Biochemist: The target is TusC, a sulfurtransferase complex subunit from Cellvibrionaceae, possibly just one domain of it.

Its sequence is: MRRQLLFINRHSPYGESVARDALDAVMTAAAYDQHISLLFLDDGVFQLLVGQAPGSIAQKSLGASLPALPLYEVEDIYVHLGSLQARGLSPEDLILESVTLLDDAAVQALRARQDHILSF

The starting design, a 63-residue minibinder, is: SNIYENMIELLDIMIDIAEEQLEEYKAKPGDPEARKKVKMLSKHLKDYRRRKKEVEEEMEEAQ

Predicted complex (target, then binder):
């Protein structure tokens, strides 16, 4: 049976092994042919920001890992528009080109469709 | 719920999915592809249960 799983990123998950494990689990659930949706909300939207510094990329970052999601067939990627606006950000600031922007009503509709909702 | 509790819940969901698929494929013992999936799913279940224990220990150490 194919479950609908929503993974909500609300926080900036730097330096935590659990946060890395959460991303790995998302990709594994996709490999088990489950339907994965990923929503960036609140401070989680900062995970989608990447500044480019010529010749200064010092280490792998979360921003470098997120573009790999389509390789794991995680393509339903959503960003809460209100969260961007509250932080003075626009869609042009994001490292991912193909995200779907959701207003509050659309976020609620997305949540209502899910079998499981997990927030990180 | 904290990050550790959410990871444990996710691992429980993954265990449920793998157990459900394992039962589905075990019902087809004459199918070589089903036997291959049974072996794979059994290994993944062991890994998820082990990882769940590790996360529970990390949660205790973080407190």
């Amino acid at each position: 049976m194919r479950r609908q799983l929503l993974f909500i990123n609300r926080h900036s998950p730097y330096g935590e092994s659990v946060a890395r494990d959460a991303l790995d689990a998302v990709m594994t659930a996709a490999a088990y042919d489950q339907h994965i949706s990923l929503l960036f909300l609140d401070d989680g939207v900062f995970q989608l920001l990447v500044g480019q510094a010529p010749g200064s990329i010092a280490q792998k970052s979360l921003g470098a890992s997120l573009p790999a999601l389509p390789l794991y067939e995680v393509e339903d990627i959503y960003v809460h528009l209100g969260s961007l606006q509250a932080r003075g950000l626009s869609p042009e600031d994001l490292i991912l080109e193909s995200v779907t922007l959701l207003d509050d009503a659309a976020v609620q509709a997305l949540r209502a469709r899910q079998d499981h909702i997990l927030s990180f | 719920s904290n990050i550790y509790e959410n990871m444990i819940e996710l691992l429980d969901i993954m265990i449920d999915i793998a157990e459900e698929q394992l039962e589905e494929y075990k019902a087809k013992p004459g199918d070589p592809e089903a036997r291959k999936k049974v072996k794979m799913l059994s290994k993944h279940l062991k890994d998820y249960r082990r990882r769940k224990k590790e996360v529970e220990e990390e949660m205790e150490e973080a407190q």

Where does it sit?

Structural biologist: Its first helix lies between a target helix, bearing Val18, Asp21, Ala25, Thr28, Ala29 and Tyr32, and strands bearing Leu5, Phe7 and His116 through Phe120. The target's Arg3 and Gln34 lie in nearby loops. The binder's second helix also reaches the target helix. All structures and binding effects here are computed, not measured.

Biochemist: What happens with Leu10 to Phe and Lys43 to Glu in the binder?

Structural biologist: Predicted binding is much stronger, and this candidate becomes the baseline. Leu10 touches the target's Ala25 and Leu118; Phe adds Phe7 and Thr28, plausibly filling the space between helix and strands better. Position 43, on the second helix, has no lasting contact either way, though this pairing cannot apportion credit. The binder's Ile3 and Asn6 lose contact with the target's Phe120.

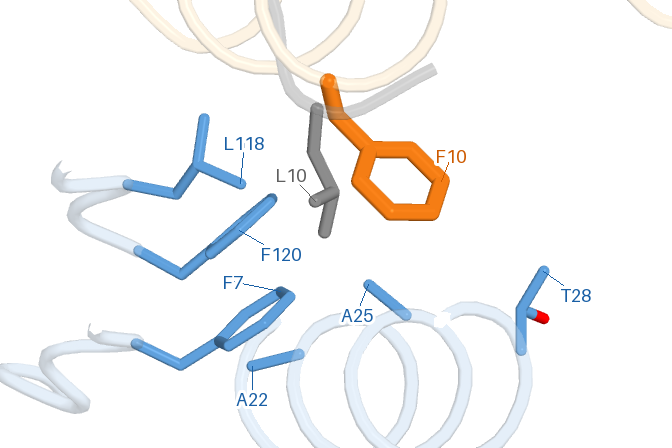
Leu10 to Phe near the target's Phe7, Ala25, Thr28 and Leu118, with the old side chain gray, the new one orange and target residues blue. Here and below, any dashes link polar atoms that lie close in one sampled model; the description keeps to bonds found in a majority of the models.

Biochemist: And Ile17 to Tyr, further along the first helix?

Structural biologist: It ranks far lower. Ile17 nestles against the target's Arg3, Tyr32 and Gln34, whereas with Tyr the model finds no reliable placement for the binder. The ring may be too bulky here.

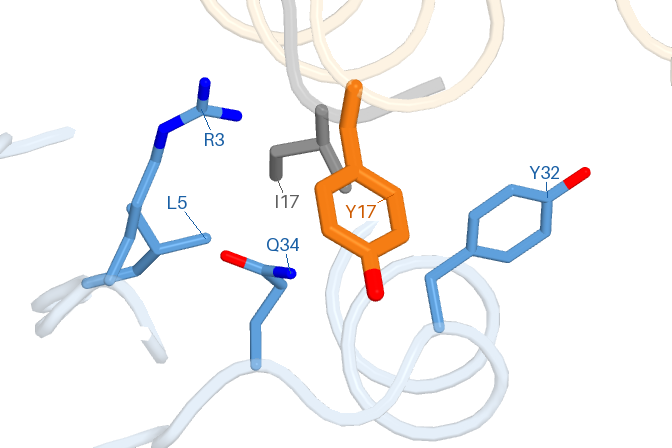
Ile17 to Tyr, with the target's Arg3, Leu5, Tyr32 and Gln34.

Biochemist: What about Ile17 to Gln together with Glu20 to Ile?

Structural biologist: That candidate is much less likely to bind, by the model, and its placement is uncertain. It gives up both the hydrophobic Ile17 and Glu20, which forms a salt bridge with the target's Arg3 and a hydrogen bond to the Met1 backbone. Either loss could be responsible.

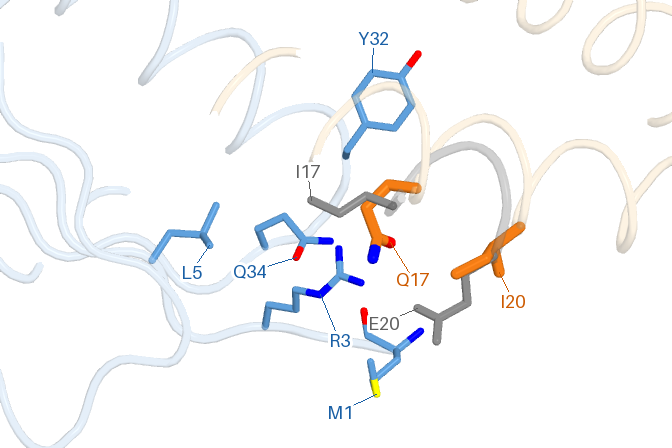
Ile17 to Gln and Glu20 to Ile, with the target's Met1, Arg3, Tyr32 and Gln34.

Biochemist: How does Asp12 to Ala fare?

Structural biologist: It is predicted to be tolerated, with no gain, so the baseline stays. Neither side chain at this first-helix position engages the target consistently.

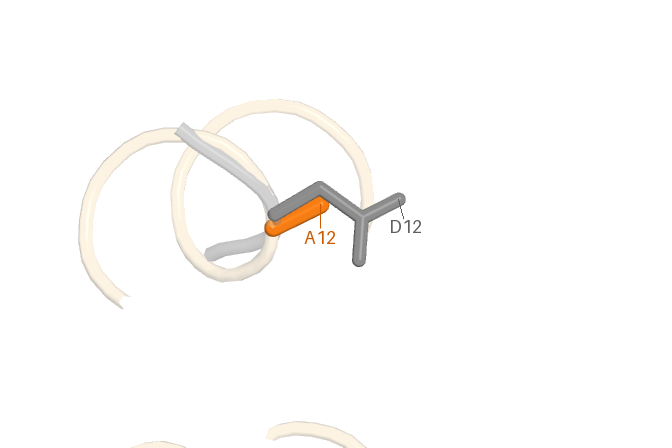
Asp12 to Ala, with no target residue near enough to show.

Biochemist: And Glu9 to Met?

Structural biologist: The ranking hardly moves. Both lie against the target's Leu118, suggesting that the side chain's carbon stem supplies the contact and the charge matters little.

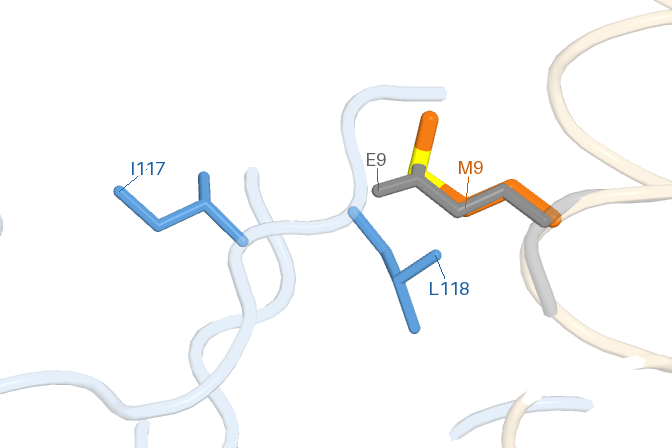
Glu9 to Met, with the target's Ile117 and Leu118.

Biochemist: What does the binder's Ala18 to Val do?

Structural biologist: Predicted binding is essentially unchanged. Ala only grazes the target's Tyr32 and Val rests against it, but the extra contact brings no evident benefit.

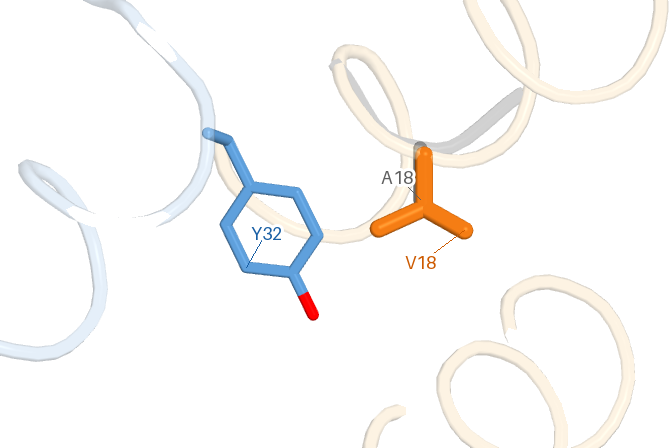
Ala18 to Val, with the target's Tyr32.

Biochemist: And Ile3 to Val, near the binder's N-terminus?

Structural biologist: It ranks level with the baseline. Ile3 now has no persistent target contact, and the shorter Val makes none either.

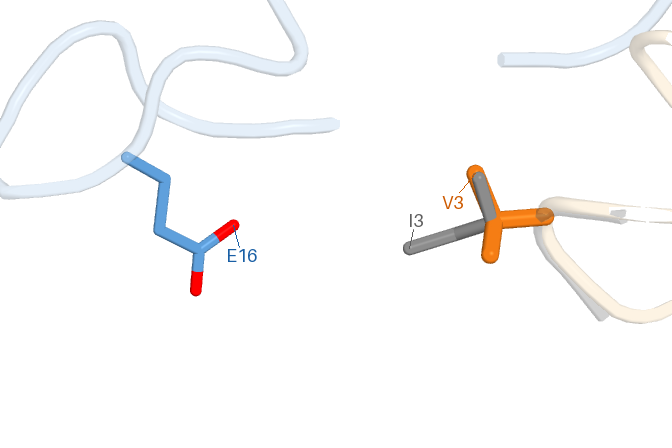
Ile3 to Val, with the target's Glu16.

Biochemist: How about Phe10 to Glu?

Structural biologist: That is predicted to be severely damaging. Glu abandons the target's Phe7, Ala25 and Thr28 and hydrogen-bonds to the backbone of Ser119 and Phe120. The binder shifts, and its Asn6 loses a hydrogen bond to the Ser119 backbone. A carboxylate seems ill suited to the largely nonpolar space the ring fills.

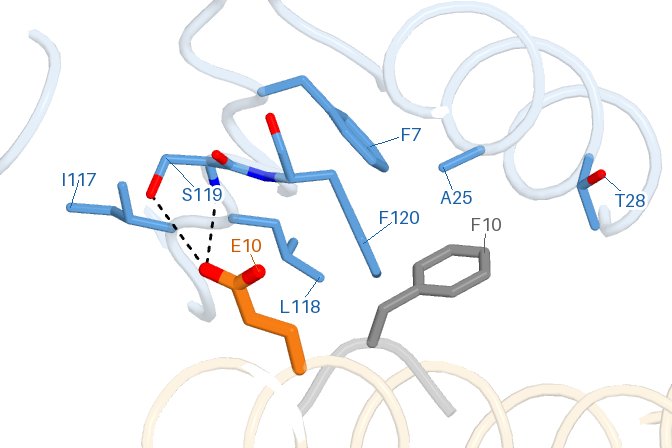
Phe10 to Glu, with the target's Phe7, Ala25, Thr28, Ser119 and Phe120.

Biochemist: On the second helix, what about Leu41 to Tyr?

Structural biologist: The candidate is predicted to bind more weakly. Both residues touch the target's Tyr32, but the binder's Gln21 loses its hydrogen bond to that residue's backbone. Perhaps the larger ring disturbs the local fit.

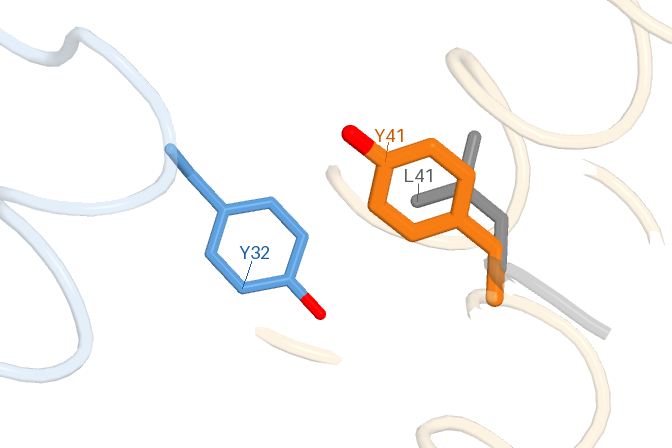
Leu41 to Tyr, with the target's Tyr32.

Biochemist: And Ile13 to Tyr?

Structural biologist: It ranks about the same. Ile13 meets the target's His116 and Leu118. Tyr keeps His116, trades Leu118 for Arg3 and Leu5, and hydrogen-bonds to Gln34, while the binder's Glu20 loses its bond to the target's Met1. Gains and losses may cancel, and the baseline keeps Ile.

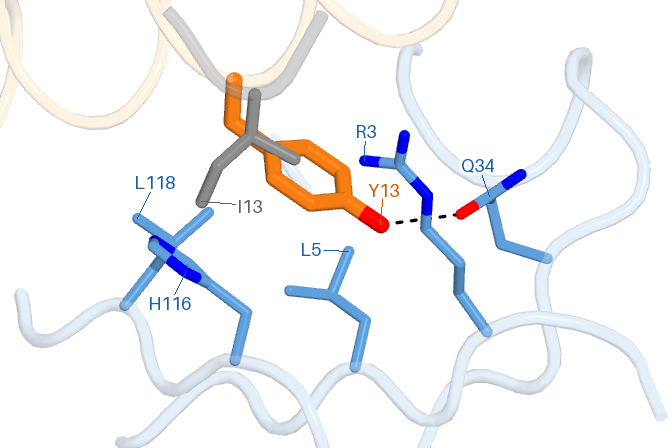
Ile13 to Tyr, with the target's Arg3, Leu5, Gln34, His116 and Leu118.

Biochemist: What comes of Ile3 to His?

Structural biologist: It is predicted to be advantageous and is carried into the baseline. Where Ile had no stable contact, His touches the target's Val18, Asp21 and Phe120 and hydrogen-bonds to Asp21. The binder's Met7 also regains Phe120. A ring that can donate a hydrogen bond appears to suit this mix of nonpolar and acidic neighbors.

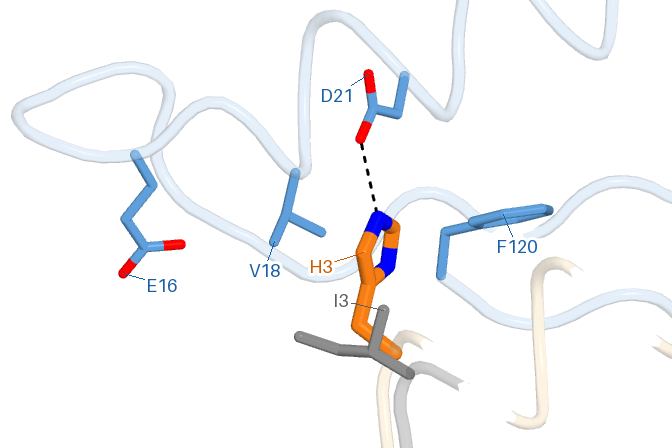
Ile3 to His, with the target's Val18, Asp21 and Phe120.

Biochemist: What if Phe10 goes back to Leu?

Structural biologist: Predicted binding is far weaker. Leu reaches the target's Phe7, Ala25 and Leu118 but misses Thr28, and the binder's His3 loses Val18, Phe120 and its hydrogen bond to Asp21. Glu43 is still present, so this isolates the value of Phe10, whose larger ring may seat the whole helix.

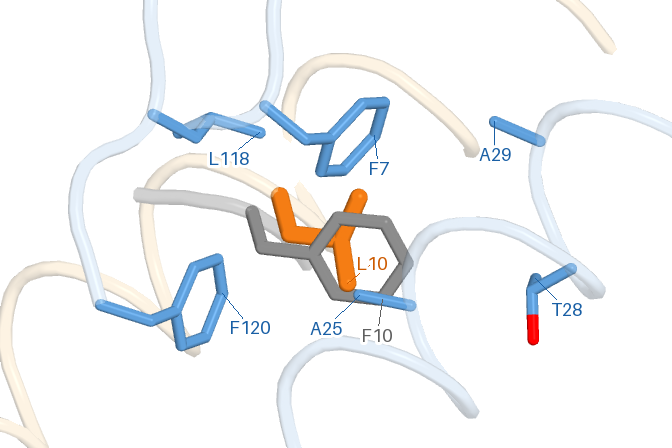
Phe10 to Leu, with the target's Phe7, Ala25, Thr28 and Leu118.

Biochemist: And His3 to Phe with Tyr48 to Trp?

Structural biologist: The pair ranks lower. Phe keeps the same target neighbors as His but cannot hydrogen-bond to Asp21. On the second helix, Tyr48 touches the target's Thr28 and Tyr32 and hydrogen-bonds to Tyr32; Trp retains only the packing against Tyr32. Either substitution could account for the decline.

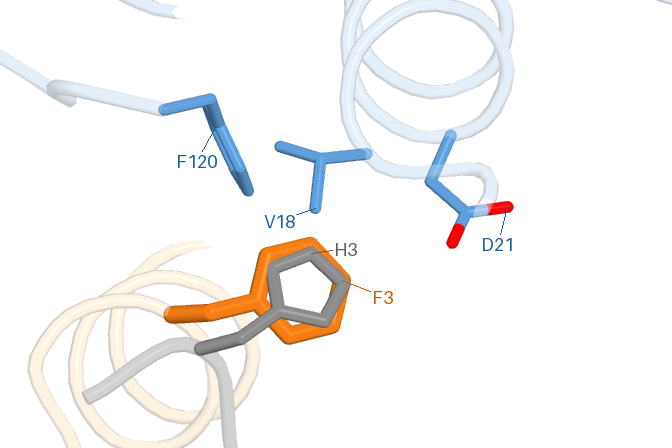
His3 to Phe, with the target's Val18, Asp21 and Phe120.

Biochemist: How does Phe10 to Asp compare with the baseline?

Structural biologist: By the model, it is far less likely to bind. Like Glu, Asp leaves the target's Phe7, Ala25 and Thr28 for the backbone of Ser119 and Phe120. The binder slides, and its His3 parts from the target's Val18 and Asp21. New hydrogen bonds apparently cannot replace the ring's packing.

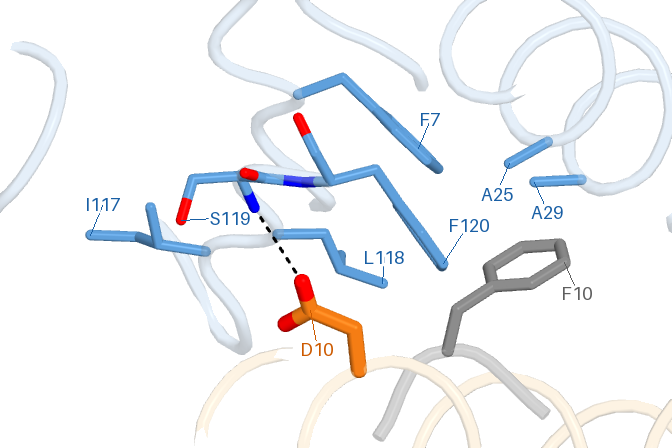
Phe10 to Asp, with the target's Phe7, Ala25, Ser119 and Phe120.

Biochemist: What about His3 to Phe with Ile17 to Val?

Structural biologist: This candidate is predicted to bind more weakly. Val preserves Ile's contacts with the target's Arg3, Tyr32 and Gln34, while Phe again lacks the hydrogen bond to Asp21. That recurring loss is a plausible cause, but Phe never appears alone here, and the smaller Val may contribute.

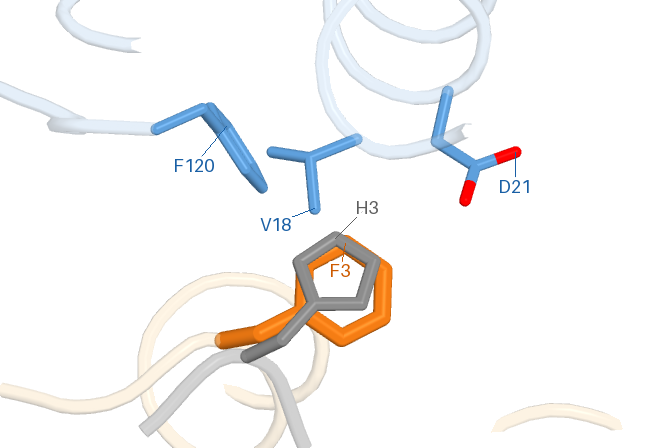
His3 to Phe, with the target's Val18, Asp21 and Phe120.

Biochemist: And Met14 to Lys?

Structural biologist: It falls far below the baseline. Met14 lies across Thr28, Ala29 and Tyr32 on the target helix; with Lys, no dependable binding arrangement emerges. Burying a charge against that uncharged surface is probably costly.

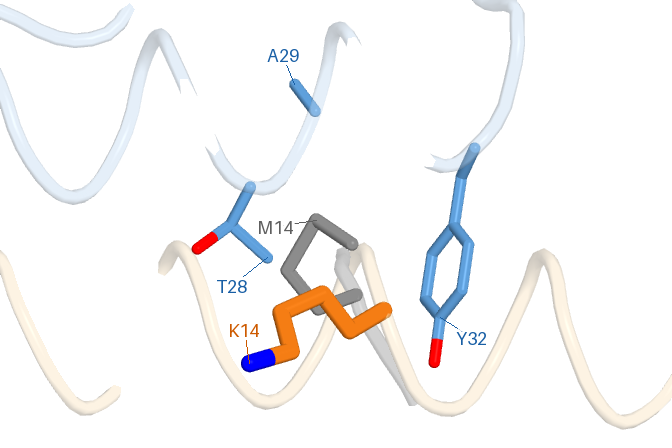
Met14 to Lys, with the target's Thr28, Ala29 and Tyr32.

Biochemist: What does Asp16 to Ser do?

Structural biologist: It is predicted to be neutral and is not kept. A salt bridge with the target's Arg3 becomes a hydrogen bond, which may suffice while the binder's Glu20 can still pair with that arginine.

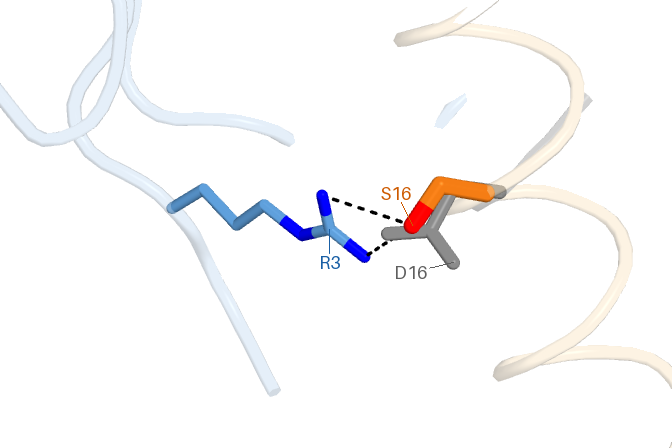
Asp16 to Ser, with the target's Arg3.

Biochemist: And Glu9 to Lys with Asp16 to Pro?

Structural biologist: Together they are predicted to be damaging. Lys keeps the contact with the target's Leu118 and adds a hydrogen bond to the Ile117 backbone. Pro loses the salt bridge and only brushes Arg3, while the binder's Met14 and Tyr48 lose the target's Thr28. Proline may distort the helix, although its effect is not separated from that of Lys.

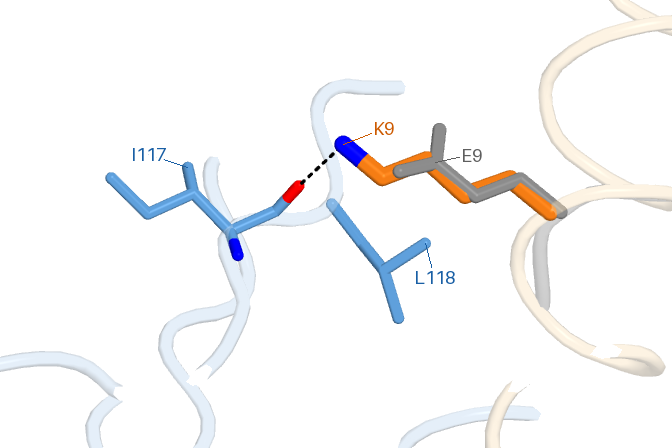
Glu9 to Lys, with the target's Ile117 and Leu118.

Biochemist: How about Asn6 to Thr?

Structural biologist: It is predicted to bind more tightly and becomes the baseline. Thr preserves Asn's hydrogen bond to the target's Ser119 backbone and adds contact with Phe120. Its hydroxyl and methyl groups plausibly serve the strand's polar backbone and the neighboring ring at once.

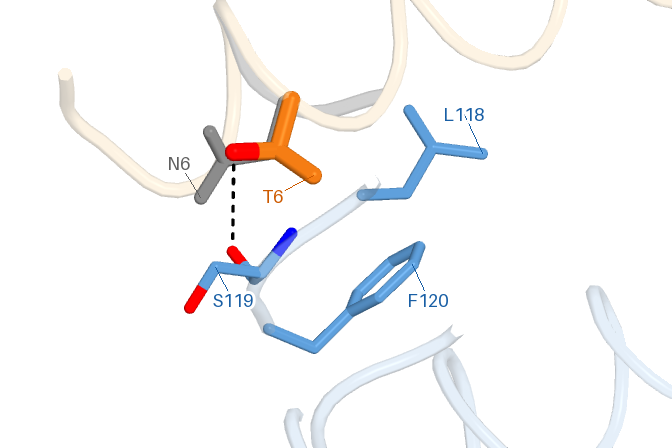
Asn6 to Thr, with the target's Leu118, Ser119 and Phe120.

Biochemist: Which design is best overall?

Structural biologist: That candidate, which carries Ile3 to His, Asn6 to Thr, Leu10 to Phe and Lys43 to Glu. It ranks far above the start, and its modelled interface is confident.

Its sequence is: SNHYETMIEFLDIMIDIAEEQLEEYKAKPGDPEARKKVKMLSEHLKDYRRRKKEVEEEMEEAQ

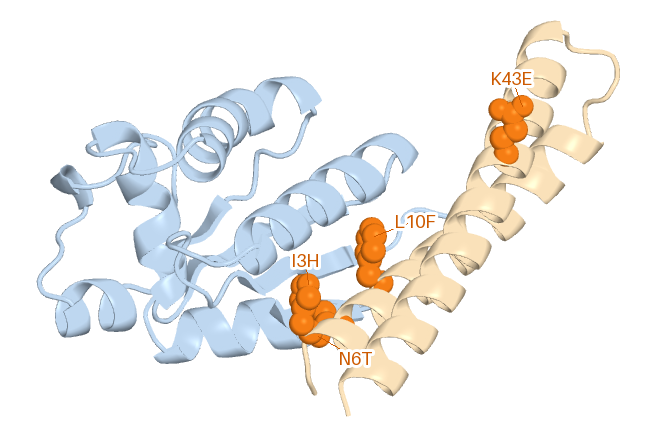
The final complex, with the target pale blue, the binder pale orange and side chains that differ from the start as orange spheres.

Biochemist: So what does this target want from a binder?

Structural biologist: The predictions favor a hydrophobic stripe along the binder's first helix: Phe10 between the target's helix and strands, Met14 against Thr28, Ala29 and Tyr32, and a compact aliphatic residue like Ile17 beside Arg3 and Gln34. Near the N-terminus they favor side chains that both pack and hydrogen-bond, with His3 at the target's Asp21 and Thr6 at Ser119 and Phe120. The binder's Glu20 pairs with the target's Arg3, and its Gln21, Leu41, His44 and Tyr48 surround Tyr32. Binder positions 9, 12, 13, 16 and 18 each accept a substitution without predicted gain.

The predictions disfavor acids or the smaller Leu at binder position 10, Lys at 14, and Tyr at 17 or 41. Less certainly, since these changes come only in pairs, they argue against proline within the first helix and against giving up the polar contacts of His3, Glu20 or Tyr48.